# Side-chain changes in a minibinder against a Deinococcus DUF2171 protein

The binder covers a surface of the DUF2171 domain-containing protein from Deinococcus that is formed by β-strands, neighboring loops and a helical stretch at the C-terminus. Every structure and effect described here is computed, and none rests on a binding measurement.

Target sequence: MTSTDFPQSAGIHPGMDVVCADGVVRGQVLGVAEPYLQMSDPVDGRAHHVPLSEVARTDTQVHLKLTYQQLINML

Starting binder, 94 residues: SLEELKREKMRETLKRVLEIREEGYEDVKDYLHDLLEAAVAFLQVVEDEETKKAVEEGLMEIHKAVMNGDDEKARKLIEEVLEKMAEELKKELQ

Structure prediction before any mutation:
């Protein structure tokens, strides 16, 4: 069970698209390892860790607070 | 047993942390990438909750420094987190 610190992570599952704040789809969920979302990177093929605090909302996709450029600058 | 597997994971994580400390990274993002993989393993196996929270807080400060382009601060913070992780792993393995 996810902790109460990251309640939006309860709906995060492998295979979901990761969508930046500007609408760019940038990869897919590999899993969750608190305090991180683990995601694939289609450009370099590496697993990347994005803080769960950067998740704005989760529906059928995981929507980040970060724009595409901000995400790239963090990775 | 589960306890034996956990302790083996701790030893592997300690070995990796020590390797990262000695590697010499040209790009701070590569340094952080390797730290994050080791830190996720660390957070899964280490028992002391105060240290886990301190490591999580340190990781967030590192992200801020990298996003701000402050590579010198990021490297110093990464070194500090690696040291804290190594110290706690050694303590719990004793």
């Amino acid at each position: 069970m996810t902790s109460t610190d990251f309640p939006q992570s309860a709906g995060i599952h492998p295979g979901m698209d990761v969508v930046c704040a500007d609408g760019v789809v940038r990869g897919q969920v590999l899993g969750v390892a608190e305090p991180y979302l683990q995601m694939s990177d289609p450009v370099d093929g590496r697993a990347h860790h994005v803080p769960l605090s950067e998740v704005a909302r989760t529906d059928t996709q995981v929507h980040l607070k970060l724009t595409y450029q901000q995400l790239i600058n963090m990775l | 047993s589960l306890e034996e597997l956990k302790r083996e994971k701790m030893r592997e994580t300690l070995k990796r942390v020590l390797e990262i400390r000695e590697e010499g990274y040209e790009d701070v993002k590569d340094y952080l990438h390797d730290l994050l993989e080791a830190a996720v393993a660390f957070l899964q196996v280490v028992e002391d909750e105060e240290t886990k929270k301190a490591v999580e807080e340190g990781l967030m400060e590192i992200h801020k420094a990298v996003m701000n382009g402050d590579d010198e601060k990021a490297r110093k913070l990464i070194e500090e987190v690696l040291e804290k992780m190594a110290e706690e792993l050694k303590k719990e393995l004793q």

Helices 2 and 3 of the binder face this surface. Each variant is made from the best design so far, called the working design, and compared with it.

## Helix 3 and the rim at target Ala33

His63→Ile replaces a binder histidine that hydrogen-bonds to target Tyr36 and packs against that ring and Pro51. In simulations of the complex, the variant is predicted to bind far less favorably than the working design, and no reliable pose emerges. Isoleucine offers neither a hydrogen bond nor a flat ring, and the site probably needs at least one of these.

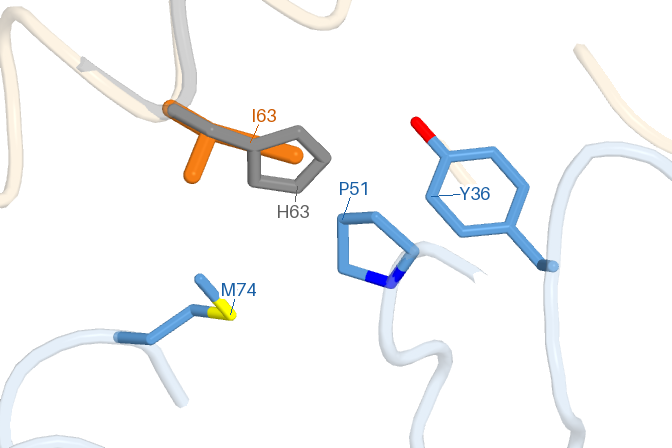
His63→Ile, overlaid on the earlier pose, with the old side chain gray, the new one orange, and target Tyr36, Pro51 and Met74 blue. These views use one predicted model apiece and draw its polar contacts as dashes; the text follows the consensus of the predictions, so the two can differ.

Binder Gln44, on helix 2, only grazes target Ala33. Swapped into the working design, Gln44→Val severely impairs predicted binding and leaves the placement uncertain. So light a contact does not explain the loss, although β-branched valine may suit the helix less well.

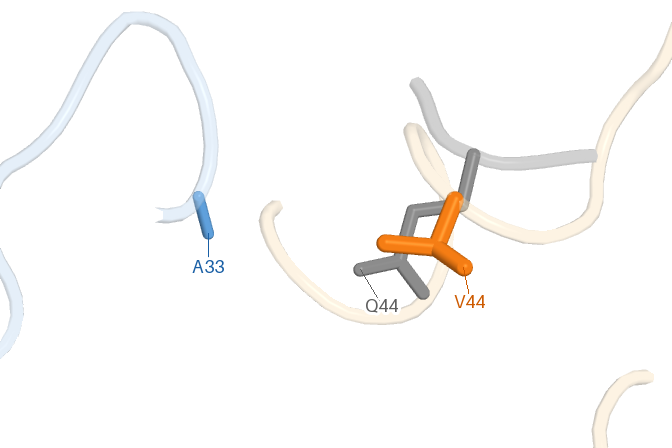
Gln44→Val beside target Ala33.

Val66→Phe enlarges a binder residue that brushes target Asn73 and Met74. The variant is a much weaker predicted hit than the working design, with no dependable binding mode. A bulky, rigid ring may be hard to accommodate against the end of the target chain.

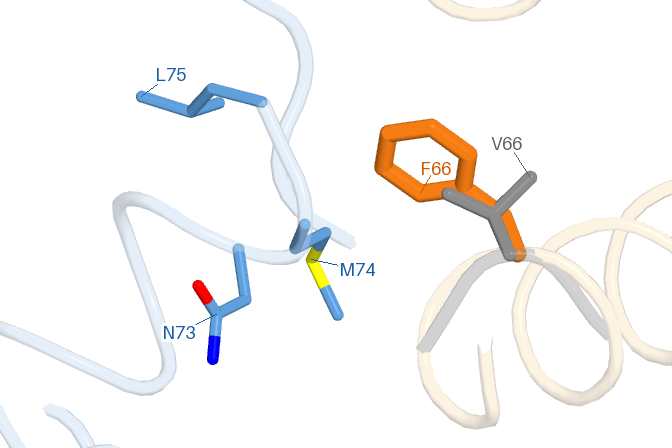
Val66→Phe, overlaid on the earlier pose, near target Asn73, Met74 and Leu75.

Glu56→Asp shortens a binder side chain that rests on target Pro35. Its modelled binding falls far below that of the working design, and the complex has no well-defined arrangement. Since the charge is unchanged, lost reach or aspartate's lower helix propensity may be responsible. The starting sequence remains the working design.

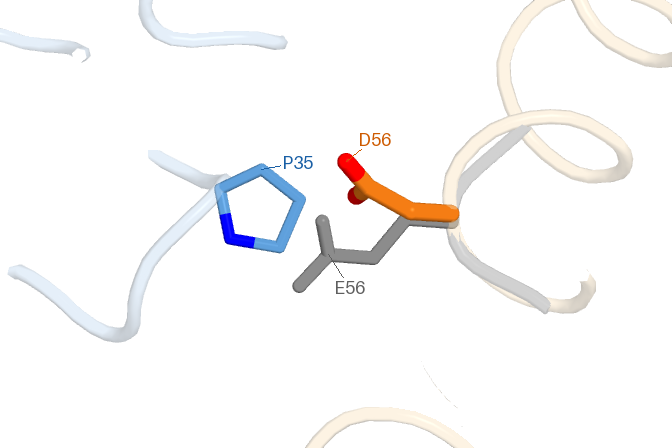
Glu56→Asp, overlaid on the earlier pose, beside target Pro35.

## Helix 4 and the end of helix 2

Met85→Ile alters a residue of binder helix 4 that has no persistent target contact. Predicted binding surpasses that of the working design, and the change is kept. Ile85 also stays clear of the target, while binder Val40 shifts its packing from target Ala33 to Tyr36. Altered packing within the binder may adjust how helix 2 meets the target.

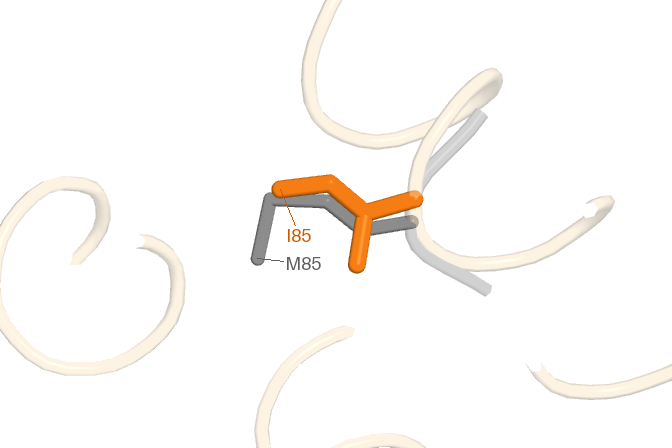
Met85→Ile, with no target residue close enough to draw.

Leu43→Gly removes a binder side chain that lightly touches target Glu34 and Pro35. Following this change, the binder is expected to bind far more weakly, and it cannot be placed with confidence. Glycine gives up nonpolar bulk and loosens helices, either of which could unsettle this edge.

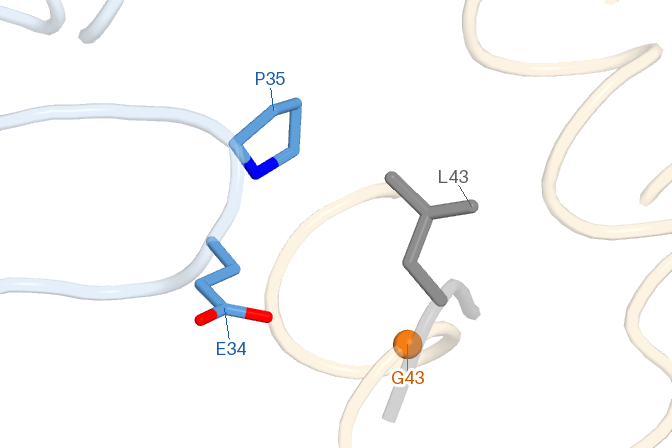
Leu43→Gly beside target Glu34 and Pro35.

Ala41→Pro changes a residue of binder helix 2 with no lasting target contact. The variant is predicted to bind more favorably than the working design, so Pro41 is carried forward with Ile85. The proline makes no steady contact either, leaving the gain unexplained. Because proline usually disrupts helices, this result should not be generalized.

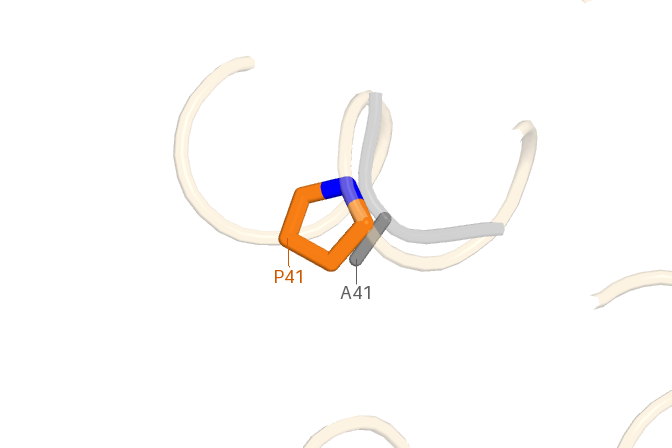
Ala41→Pro, with no target residue near enough to show.

Leu43→Tyr puts a large aromatic group where the binder's leucine now grazes only target Pro35. The change sharply impairs computed binding and yields no trustworthy pose. Together with the glycine result, this suggests that the position needs a side chain of moderate size.

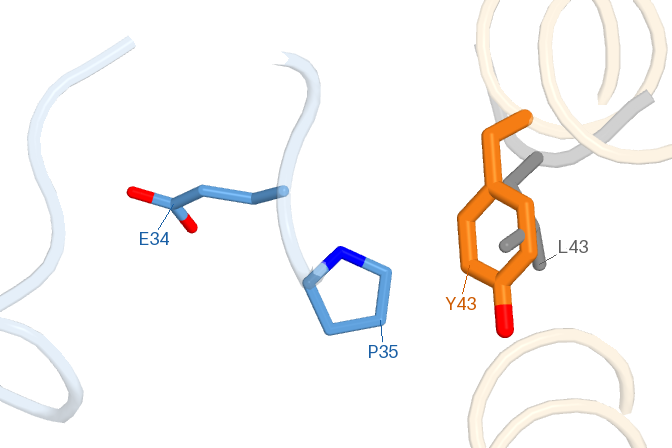
Leu43→Tyr, overlaid on the earlier pose, near target Glu34 and Pro35.

## Target Arg46 and the strand surface

Binder His33 packs against target Arg46 and hydrogen-bonds to the backbone of Ala47. With His33→Leu, the binder is a weaker predicted hit than the working design. Leucine preserves the packing but loses the hydrogen bond. Target Arg46 also trades its salt bridge with binder Asp30 for bridges with binder Asp34 and Glu37, which apparently do not compensate.

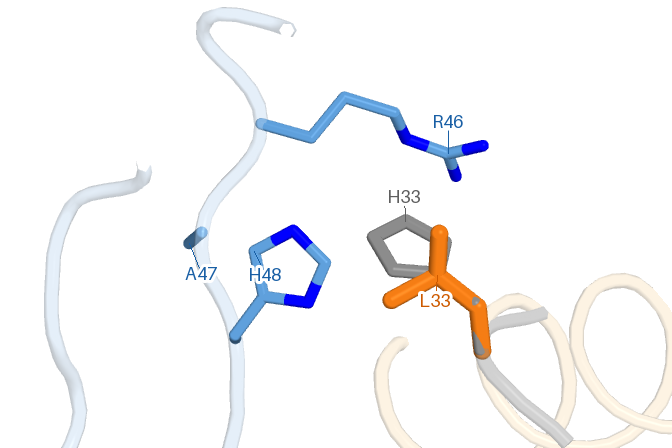
His33→Leu with target Arg46, Ala47 and His48.

His63→Leu returns to the binder histidine that hydrogen-bonds to target Tyr36 and packs on Tyr36 and Pro51. The variant greatly underperforms the working design in modelled binding, without a credible pose. Leucine suits helices well yet fares like isoleucine, which points to histidine's polar ring as the missing feature.

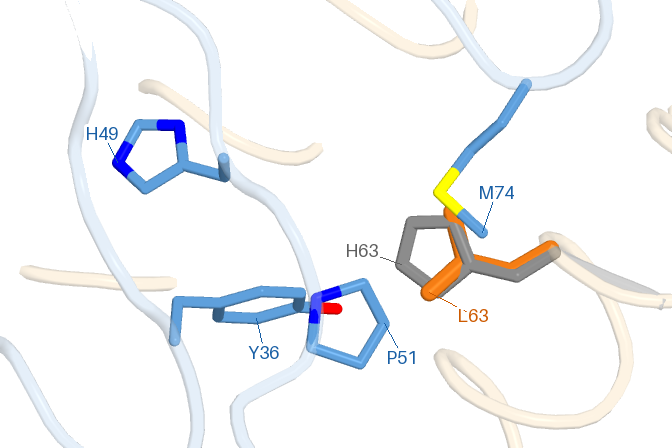
His63→Leu, overlaid on the earlier pose, among target Tyr36, His49, Pro51 and Met74.

Gln44→Arg adds length and positive charge to a binder residue that now skims target Glu34. Predicted binding trails that of the working design by a wide margin. Arginine only brushes target Val32 and Ala33 and forms no salt bridge with Glu34. These contacts do not account for the loss, but neutral, polar glutamine is favored over both replacements.

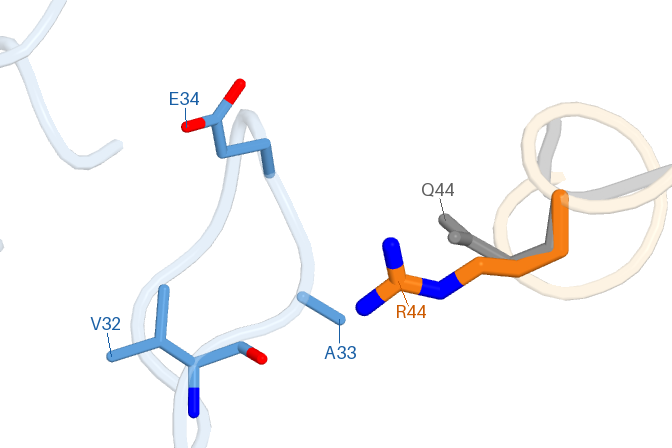
Gln44→Arg near target Val32, Ala33 and Glu34.

Binder Leu59 packs against target Tyr36. Following Leu59→His, the binder is predicted to bind much more weakly, and its position on the target is unresolved. A polar ring probably cannot reproduce leucine's aliphatic fit against the tyrosine. The working design still carries only Ile85 and Pro41.

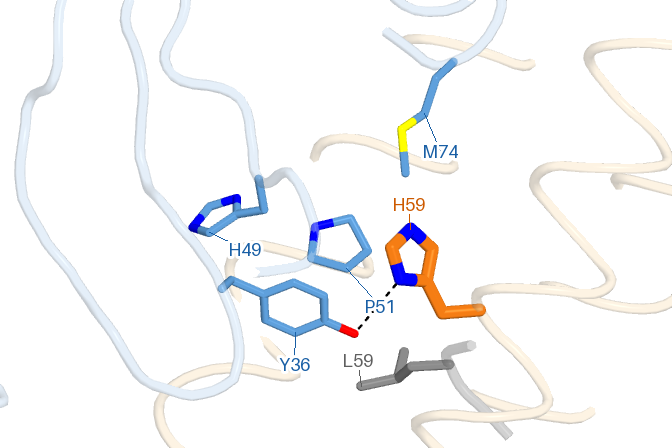
Leu59→His with target Tyr36, His49, Pro51 and Met74.

## The target's C-terminus and the Pro35–Tyr36 patch

Val66→Lys places a long, charged side chain where the binder's valine lightly meets target Asn73 and Met74. In simulations, this variant is predicted to bind more favorably than the working design, which it replaces. Lys66 hydrogen-bonds to the backbone of target Asn73 and Leu75 and packs on Leu75, while binder His63 gains packing on target Met74. Binder Lys29 gives up its hydrogen bonds to the backbone of target Ile72 and Asn73 and its packing on Leu75. Unlike phenylalanine, lysine is flexible and ends in a hydrogen-bond donor, which likely suits the exposed backbone oxygens here.

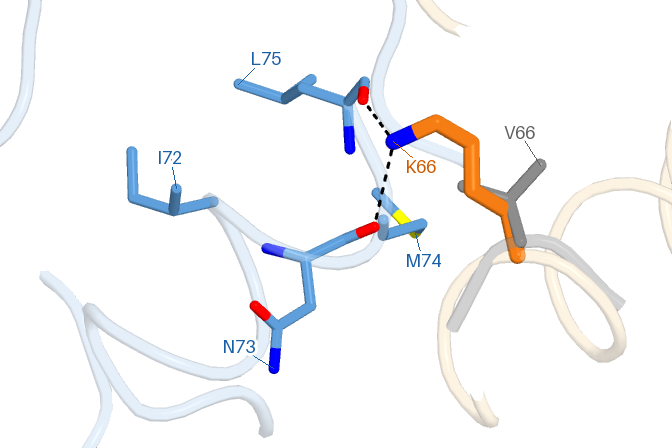
Val66→Lys with target Ile72, Asn73, Met74 and Leu75.

Binder Met60 lies against target Tyr36 and Pro51. Introduced into the working design, Met60→Ile markedly impairs predicted binding. Isoleucine keeps no steady target contact, and new packing of binder Leu43 on target Pro35 does not offset this. Methionine's longer, unbranched chain appears necessary to reach both rings.

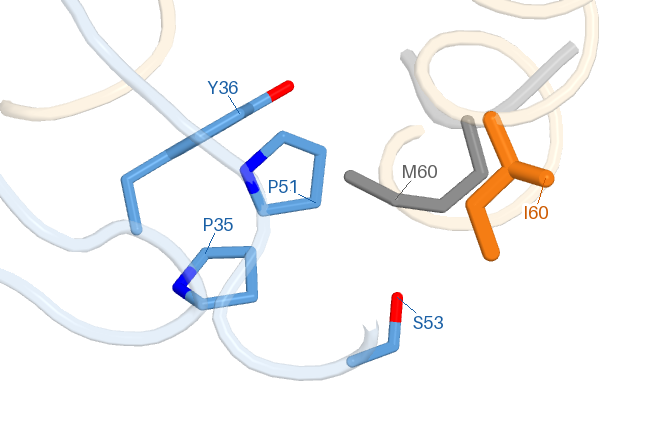
Met60→Ile near target Pro35, Tyr36, Pro51 and Ser53.

Leu59→Tyr substitutes a larger ring for the binder leucine that sits against target Tyr36. The variant is a far weaker computed hit than the working design and has no convincing pose. With histidine also disfavored, the space seems to suit a compact aliphatic group rather than a ring bearing polar atoms.

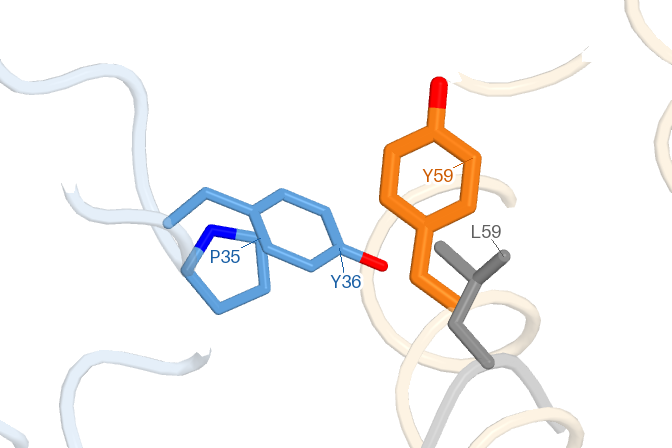
Leu59→Tyr beside target Pro35 and Tyr36.

Leu43→Ile changes the branching of the binder residue that grazes target Glu34 and Pro35. Its modelled binding parallels that of the working design, which is retained. Isoleucine makes the same light contacts. Set against glycine and tyrosine, this suggests that moderate nonpolar bulk matters more here than exact shape.

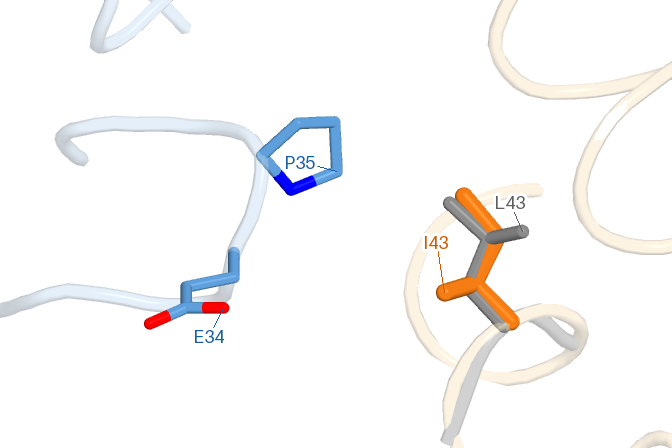
Leu43→Ile beside target Glu34 and Pro35.

## The interface as a whole

The best design carries Ala41→Pro/Val66→Lys/Met85→Ile. Its predicted binding is far better than that of the starting binder, and its interface is modelled with confidence.

Final binder: SLEELKREKMRETLKRVLEIREEGYEDVKDYLHDLLEAAVPFLQVVEDEETKKAVEEGLMEIHKAKMNGDDEKARKLIEEVLEKIAEELKKELQ

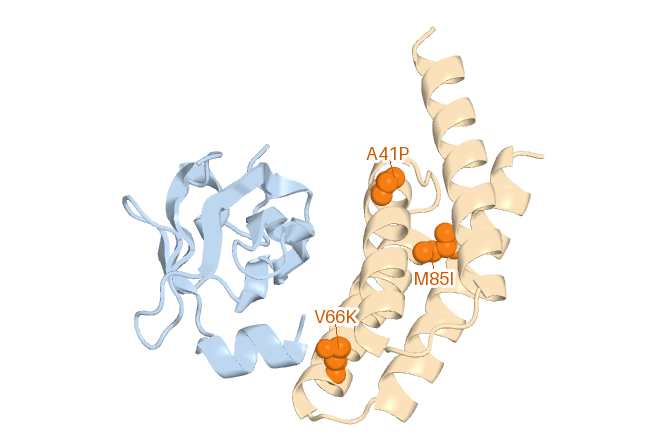
The final complex, with the target pale blue, the binder pale orange, and side chains that differ from the start as orange spheres.

The predictions favor an interface centered on target Tyr36, surrounded by binder Leu36, Val40, Leu59, Met60 and His63. They prefer aliphatic leucine at binder position 59, the reach of methionine at 60, and a hydrogen-bonding ring at 63. Binder Leu36 and Val40 are not varied, so their preferences remain untested.

Polar contacts flank this center. On one side, binder Asp30 pairs with target Arg46, and binder His33 hydrogen-bonds to the backbone of target Ala47. On the other, a flexible donor, binder Lys66, engages the target's C-terminal backbone, while binder Met67 packs on target Leu66 and Met74. At the rim, the models favor leucine or isoleucine at binder position 43, glutamine at 44 and glutamate at 56. Pro41 and Ile85 appear to help indirectly.

The changes to avoid, by these predictions, are aliphatic replacements for binder His33 or His63, the rings tested at binder positions 43, 59 and 66, and shorter side chains at 43, 44, 56 and 60. Arginine at 44 is also disfavored, a reminder that a lightly contacting position is not necessarily free to vary.